# Side-chain replacements in a minibinder for a mormyrid CARD protein

The target is apoptosis-associated speck-like protein containing a CARD, from Mormyridae.

Target sequence: MDKTVVDCVFNALDSLGADDYTRFKRKLCDTRKIRYGQIENANKIDVAQKIVSTFTKAGALSRTADVLRAIGLNDDADALEEEGTEVSGAVGREVSSGDRRERGGTSSNAANGQHFVDRNMSDLINRVTTVAPILDQLLQSGFIKHEMYSSIYNEKNSCDQMRTLMLKVIMPGGNRAKDELCRILEKEQKYIMEELKGQ

Starting binder: SEKEMEKEVIKEFRKMDLEYFEDQLDVDTDDDEEFEERIKDHEAELQNMIDNVNKDDPIRVLAVIYLKAFIKVAKEMLKELKKKRRQ

Predicted starting complex, target first:
Amino acid sequence: MDKTVVDCVFNALDSLGADDYTRFKRKLCDTRKIRYGQIENANKIDVAQKIVSTFTKAGALSRTADVLRAIGLNDDADALEEEGTEVSGAVGREVSSGDRRERGGTSSNAANGQHFVDRNMSDLINRVTTVAPILDQLLQSGFIKHEMYSSIYNEKNSCDQMRTLMLKVIMPGGNRAKDELCRILEKEQKYIMEELKGQ
Amino acid sequence: SEKEMEKEVIKEFRKMDLEYFEDQLDVDTDDDEEFEERIKDHEAELQNMIDNVNKDDPIRVLAVIYLKAFIKVAKEMLKELKKKRRQ
Repeated sequence: MDKTVVDCVFNALDSLGADDYTRFKRKLCDTRKIRYGQIENANKIDVAQKIVSTFTKAGALSRTADVLRAIGLNDDADALEEEGTEVSGAVGREVSSGDRRERGGTSSNAANGQHFVDRNMSDLINRVTTVAPILDQLLQSGFIKHEMYSSIYNEKNSCDQMRTLMLKVIMPGGNRAKDELCRILEKEQKYIMEELKGQ
Repeated sequence: SEKEMEKEVIKEFRKMDLEYFEDQLDVDTDDDEEFEERIKDHEAELQNMIDNVNKDDPIRVLAVIYLKAFIKVAKEMLKELKKKRRQ
């Protein structure tokens, strides 16, 4: 039986009493990624789905935990993060014991208030030399269309390809695009990702 | 200069179609409130990048210029869409 990220978020919301659920929904909207009118009268599974669609599978658990902690429900946030460790598809991406004190703060893709892509932008541009597989997956997922694909593919070299990708696709796409790039890089560039995470 | 580079980047983004902005903002441009909220989210991300930018890293400085230009053009598109719908 496969438990999903949506299931984990739902279970956390399902455990909340009515007052806590209302406080959660209001606090969730402080991020300004979700408007209160979108979730005010939504049931808990719909809210869980909205959180995952908004923050992606990679970011939804940490954002939910952050909101739970913000309304004082630290034990609930800890339980969610423990459950989410079991659900994450990227075992090598999970934060080690060294991050125990920070386990409820941010996702593995956002540390020290900066996204992994932001911290490692120069290294990714200089070291990722095979860009076409990344472009293929971005095209398949709809982050780019054929015109953008061709424009990047036809750049002079991999550094120019990655630079254009960062500047015209990833940065304008925000944390959603940055998280998707990380997902692709974990599959296509495991070695580089392992080195950058170990630094 | 950075001001001159920003003007050139703005010209580049003005050439992009509405679908590009829908894709990057993950928004249906028929929903003006959602469009405006996504722009505000990007403004917050820009401010975070400015607050944490390493000025010695030219690609991060360039990324700030590009994001500023993107946001400016996205706001222009929202304004034009609102104007068109009032007609």

All structures and binding changes described here are computed predictions rather than laboratory measurements.

## Trial 1

We replace Q with M at position 24, in the binder's second helix. Q24 hydrogen-bonds to the backbone of target F143 and rests against target P172. This replacement is predicted to improve binding, and the variant becomes the baseline.

M24 gives up the hydrogen bond, keeps P172 and reaches target V169. Valine and proline offer a nonpolar surface, which probably suits a flexible, oily methionine better than a polar amide.

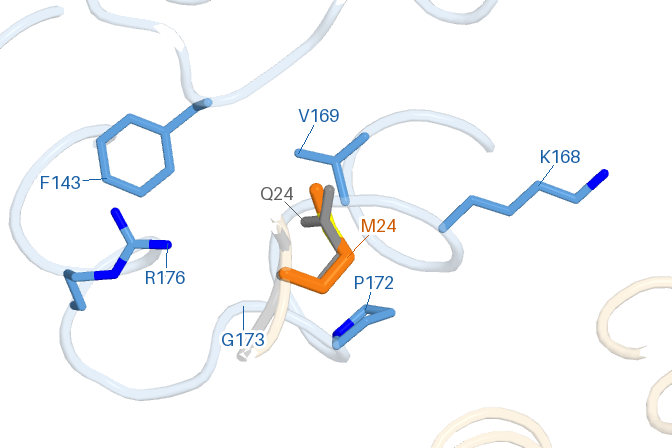
Q to M at position 24, with the old side chain in gray, the new one in orange, and target residues including F143, V169 and P172 in blue. In every panel, a dashed line is a polar contact in that particular model; the text counts only contacts that most of the models share.

## Trial 2

D to G at position 28 alters a binder loop residue that forms a salt bridge with target R32. The variant is expected to bind on par with the baseline, which stays as it is.

G28 has no lasting contact with the target. The salt bridge seems dispensable, perhaps because water competes well for charges on a loop.

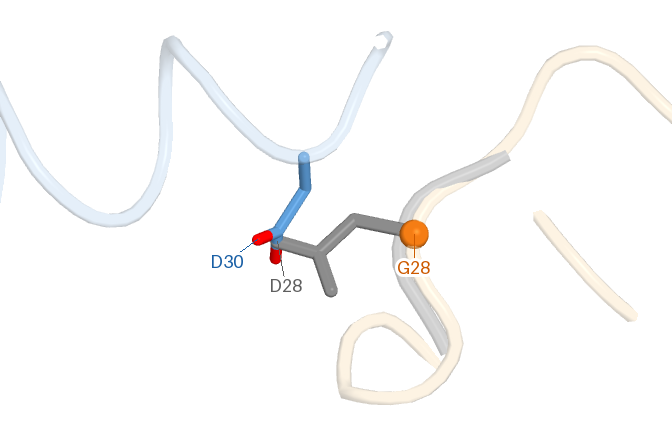
D to G at position 28, shown with target D30.

## Trial 3

Two replacements come together: N to A at position 52 and Y to L at position 66. N52, in the binder's third helix, grazes target N112 and Q114, while Y66, in the fourth, lies against target L167 and K168. Set against the baseline, this variant is a much weaker predicted binder and is dropped.

A52 touches Q114, and L66 keeps L167 but loses K168. The salt bridge from binder E12 to K168 also disappears. Poorer coverage of that lysine may contribute, but we cannot separate the two replacements.

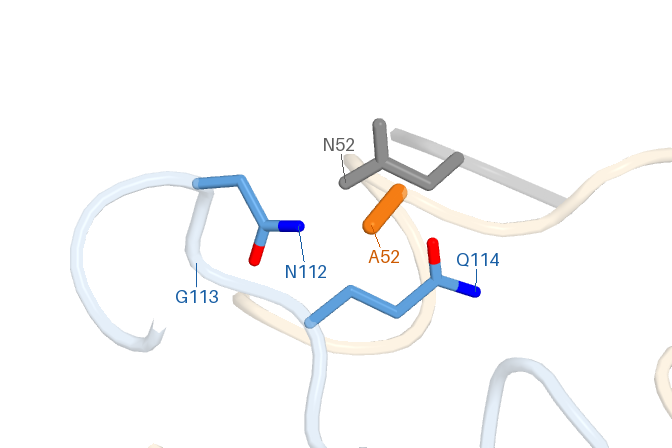
N to A at position 52, beside target N112, G113 and Q114.

## Trial 4

E to D at position 33 shortens a side chain in the binder's third helix that makes a salt bridge with target K27. Predicted binding after the replacement is essentially unchanged, so we keep the baseline.

D33 retains the charge but no longer engages the target, and the binder settles a little differently. This salt bridge also appears to contribute little.

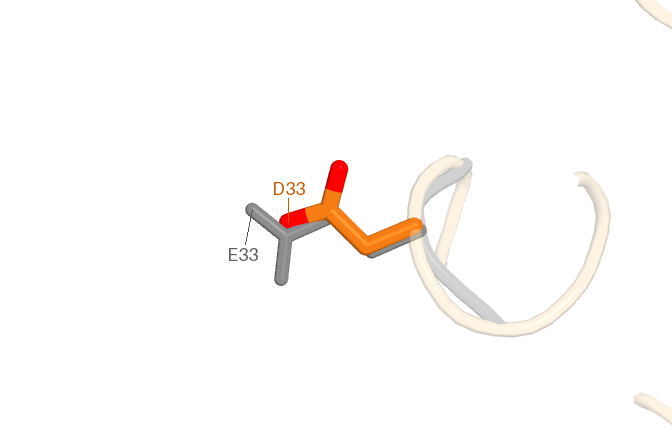
E to D at position 33, with no target residue near enough to draw.

## Trial 5

Next come F to L at position 13 and A to P at position 63. In the binder's first helix, F13 brushes target L167 and P172; in the fourth, A63 sits against target M121 and M171. If we introduce both, we expect far looser binding, and neither is kept.

L13 falls out of contact. P63 touches M121, L167 and M171, but the binder moves and its I59 loses M121. Proline lacks the backbone NH that a helix uses for hydrogen bonding, so distortion is plausible, although the loss of the F13 ring could also matter.

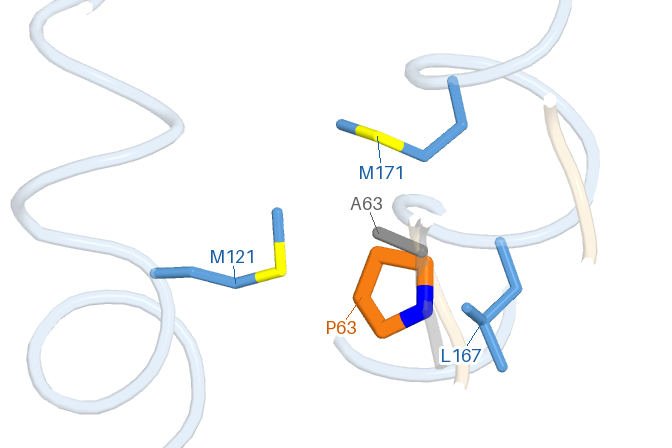
A to P at position 63, among target M121, L167 and M171.

## Trial 6

Y to G at position 20 is paired with E to D at position 33. Y20, in the binder's second helix, leans on target M148 and hydrogen-bonds to the backbone of target K168; E33 pairs with target K27. The variant shows much poorer predicted binding and is set aside.

Neither new residue holds on to the target. The binder shifts, and its M24 loses target V169. Since the replacement at 33 was harmless alone, suspicion falls on removing the tyrosine.

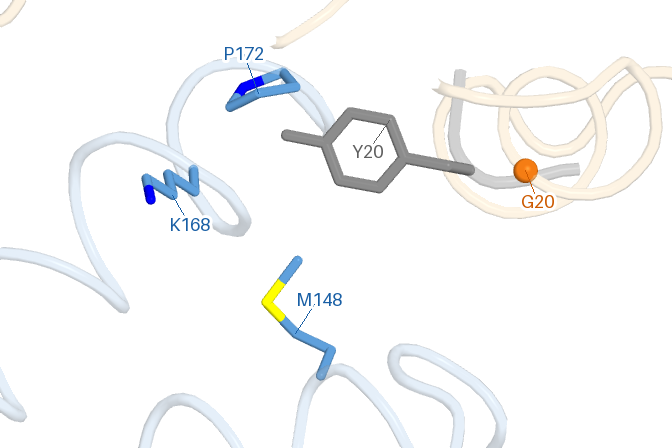
Y to G at position 20, with target M148, K168 and P172.

## Trial 7

Consider E to K at position 19 together with Y to T at position 20. Binder E19 lies against target K145, and Y20 contacts M148 and the K168 backbone. The pair is predicted to worsen binding greatly, so the baseline stands.

K19 and T20 only skim K145, and the salt bridge between binder E12 and target K168 is lost. Threonine has a hydroxyl but is probably too short to stand in for tyrosine. Placing a lysine near K145 may add repulsion.

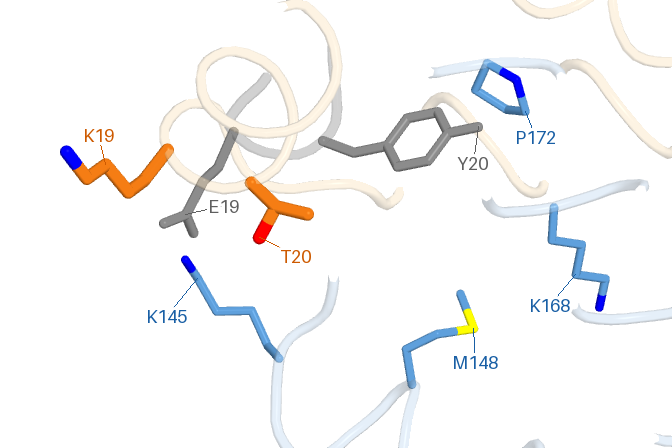
Y to T at position 20 and E to K at position 19, near target K145, M148, K168 and P172.

## Trial 8

R to F at position 60 changes a residue in the binder's fourth helix that hydrogen-bonds to target Q114 and the backbone of target D118. This variant is expected to bind about as well as the baseline, and it is not adopted.

F60 cannot make those side-chain hydrogen bonds, but its ring lies against D118 and M121. The new packing may offset the lost polar contacts, suggesting that a positive charge is unnecessary here.

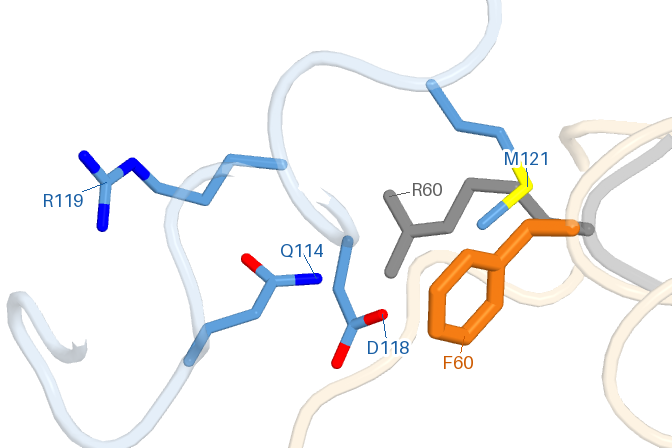
R to F at position 60, with target Q114, D118, R119 and M121.

## Trial 9

E to W at position 37 affects the binder's third helix, where E37 forms a salt bridge with target R63. Compared with the baseline, the variant is an equivalent binder in the prediction, and we leave it behind.

W37 makes only glancing contact with target K33. A large ring probably offers little unless it finds a surface to bury itself against.

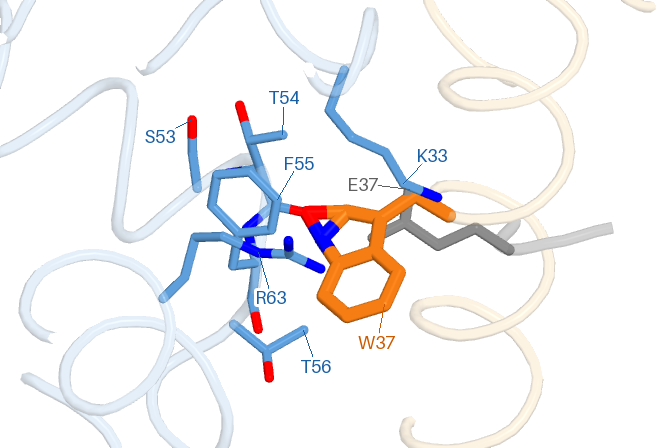
E to W at position 37, near target residues including K33, F55 and R63.

## Trial 10

We replace N with F at position 48, where the binder's third helix hydrogen-bonds to the backbone of target G113. Computed binding afterward is about the same, and N48 stays.

F48 rests against G113 and Q114. This target loop seems to accept either a hydrogen bond or a flat ring at this position.

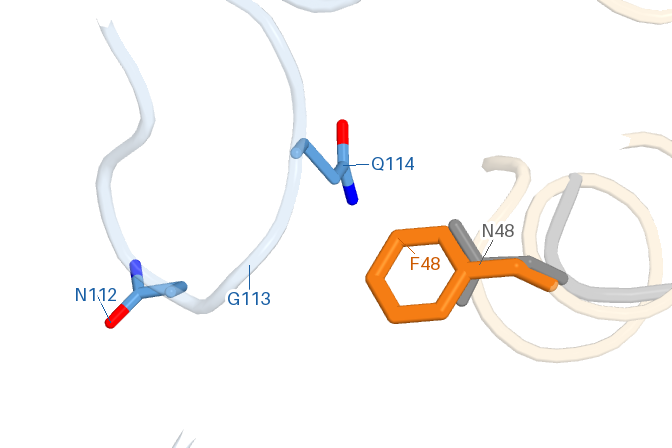
N to F at position 48, beside target N112, G113 and Q114.

## Trial 11

I to R at position 59 and F to L at position 70 both alter the binder's fourth helix. I59 nestles among target M121, S122, I125, R163 and L167, while F70 meets target P172. With both introduced, we expect much looser binding, and the baseline is retained.

The variant cannot be placed reliably on the target, so its contacts are unknown. Arginine would bring a charge into a largely nonpolar patch beside R163, a likely mismatch. Leucine might also cover P172 less well, and neither replacement is tested alone.

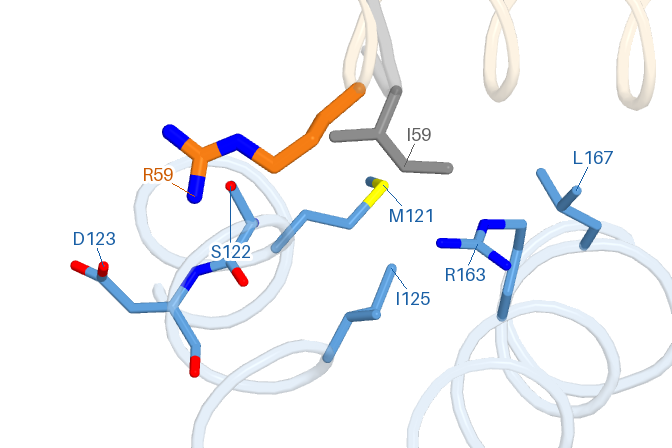
I to R at position 59, overlaid on the earlier design's pose near target M121, I125, R163 and L167.

## Trial 12

E to K at position 34 reverses a charge in the binder's third helix, where E34 touches target T31. The variant shows roughly unchanged predicted binding and is not carried forward.

K34 makes no persistent contact, and the binder repositions. Binder Y66 loses target K168 without an evident penalty, so that lost contact alone is unlikely to explain trial 3.

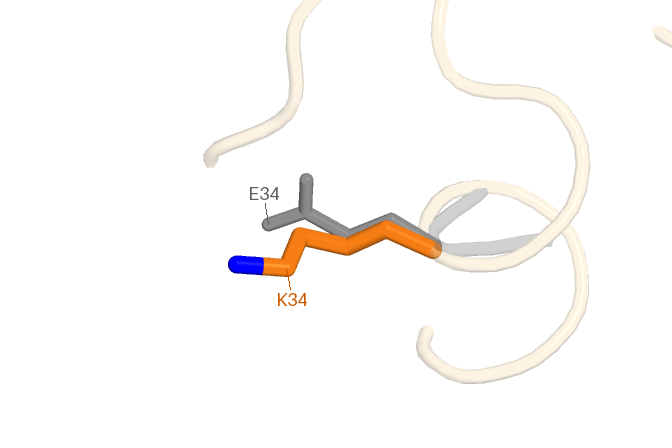
E to K at position 34, with no target residue within drawing range.

## Trial 13

Consider Y to G at position 20 by itself, removing the side chain that meets target M148 and the K168 backbone. It is predicted to worsen binding, so Y20 stays.

G20 offers the target no stable contact, and the binder shifts. This isolates a contribution from tyrosine, probably through its ring and hydroxyl, though glycine may also loosen the helix. The drop is smaller than in trial 6, and the contacts do not clearly explain why.

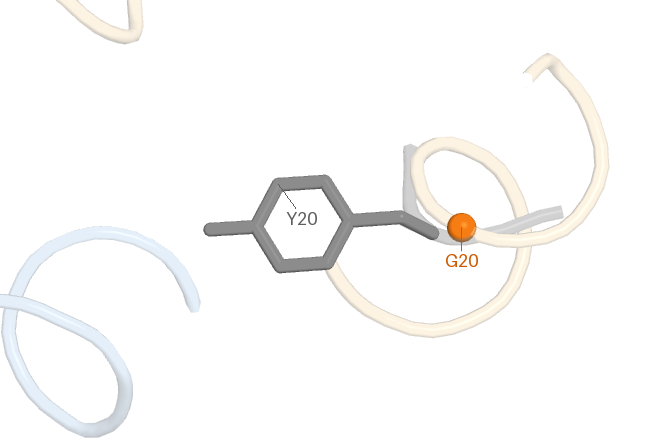
Y to G at position 20, with no target residue close enough to appear.

## Trial 14

R to Q at position 60 accompanies A to G at position 63. Binder R60 hydrogen-bonds to target Q114 and the D118 backbone, and A63 contacts target M121 and M171. The variant is predicted to bind more strongly than the baseline, and it takes over that role.

Q60 preserves the hydrogen bonds and also packs against D118, while G63 lightly touches L167 and M171. Smaller residues may let the fourth helix seat more comfortably, and glycine, unlike proline, retains its backbone NH. The gain belongs to the pair, since neither is isolated.

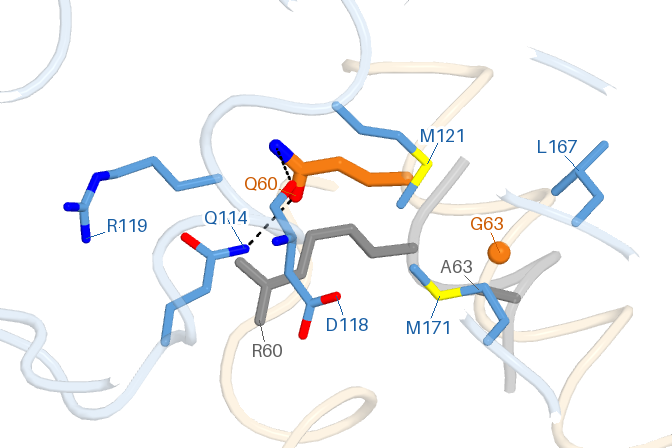
R to Q at position 60 and A to G at position 63, with target Q114, D118, M121, L167 and M171.

## Trial 15

We combine N to L at position 52 with Q to R at position 60. Binder N52 now lies against target G113 and Q114, with a backbone hydrogen bond to Q114; Q60 engages Q114 and D118. Set against the baseline, the variant is a weaker predicted binder and is discarded.

L52 still touches Q114 but loses the hydrogen bond and G113. R60 makes the same contacts as Q60. The contacts thus point toward position 52, although arginine's bulk or charge could also contribute.

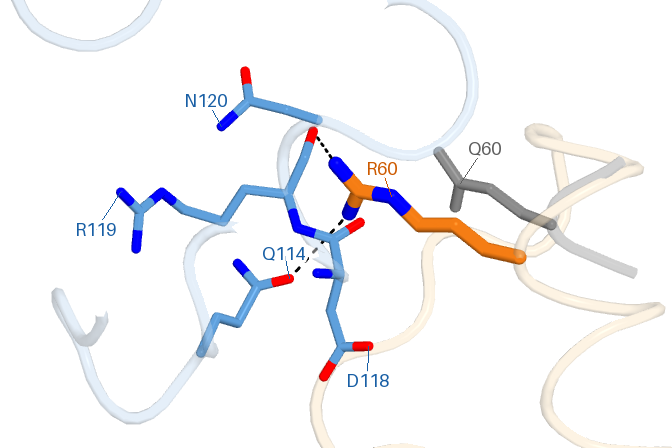
Q to R at position 60, near target Q114, D118, R119 and N120.

## Trial 16

E to W at position 19 comes with L to V at position 67. Binder E19 only grazes target K145, and L67, in the fourth helix, brushes target M171 and P172. Predicted binding after both replacements is about level, so the baseline holds.

W19 has no regular target partner. V67 packs against M171 while binder M49 loses it, possibly an even exchange.

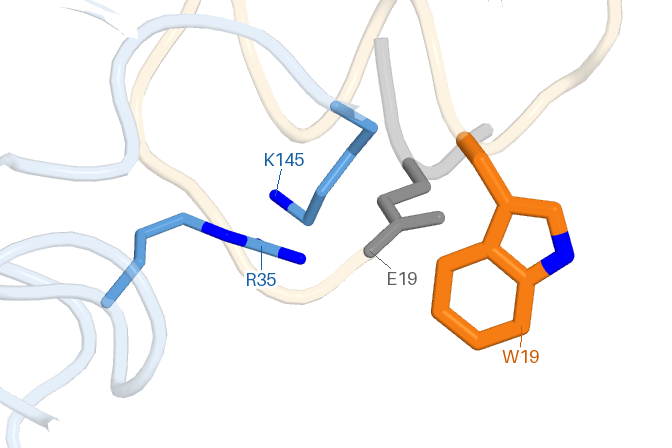
E to W at position 19, with target R35 and K145.

## The resulting design

The best design comes from trial 14 and carries Q to M at position 24, R to Q at position 60 and A to G at position 63. Its interface is confidently modelled, and its predicted binding is far better than that of the starting design.

Final binder: SEKEMEKEVIKEFRKMDLEYFEDMLDVDTDDDEEFEERIKDHEAELQNMIDNVNKDDPIQVLGVIYLKAFIKVAKEMLKELKKKRRQ

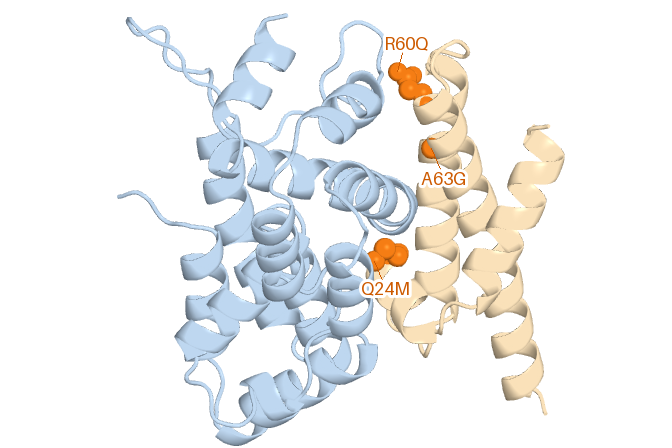
The whole final complex, with the target in pale blue, the binder in pale orange and side chains that differ from the start as orange spheres.

## What this target wants

The predictions favor nonpolar coverage of the target surface around M121, I125, L167, V169, M171 and P172. The clearest individual evidence supports methionine at binder position 24 and tyrosine at 20, which reaches M148 and the K168 backbone. Binder F13, I59, Y66 and F70 also line this surface and are worth preserving, although each was replaced only in a pair.

Beside target G113, Q114 and D118, the predictions favor keeping binder N52 and combining neutral, hydrogen-bonding Q60 with tiny G63. Binder positions 28, 33, 34, 37 and 48 tolerate the replacements tried, and large rings at 37, 48 or 60 bring no predicted gain. Avoid shrinking Y20, and be wary of a charge at 59 or a proline at 63, each of which appears in a pair with a large predicted loss.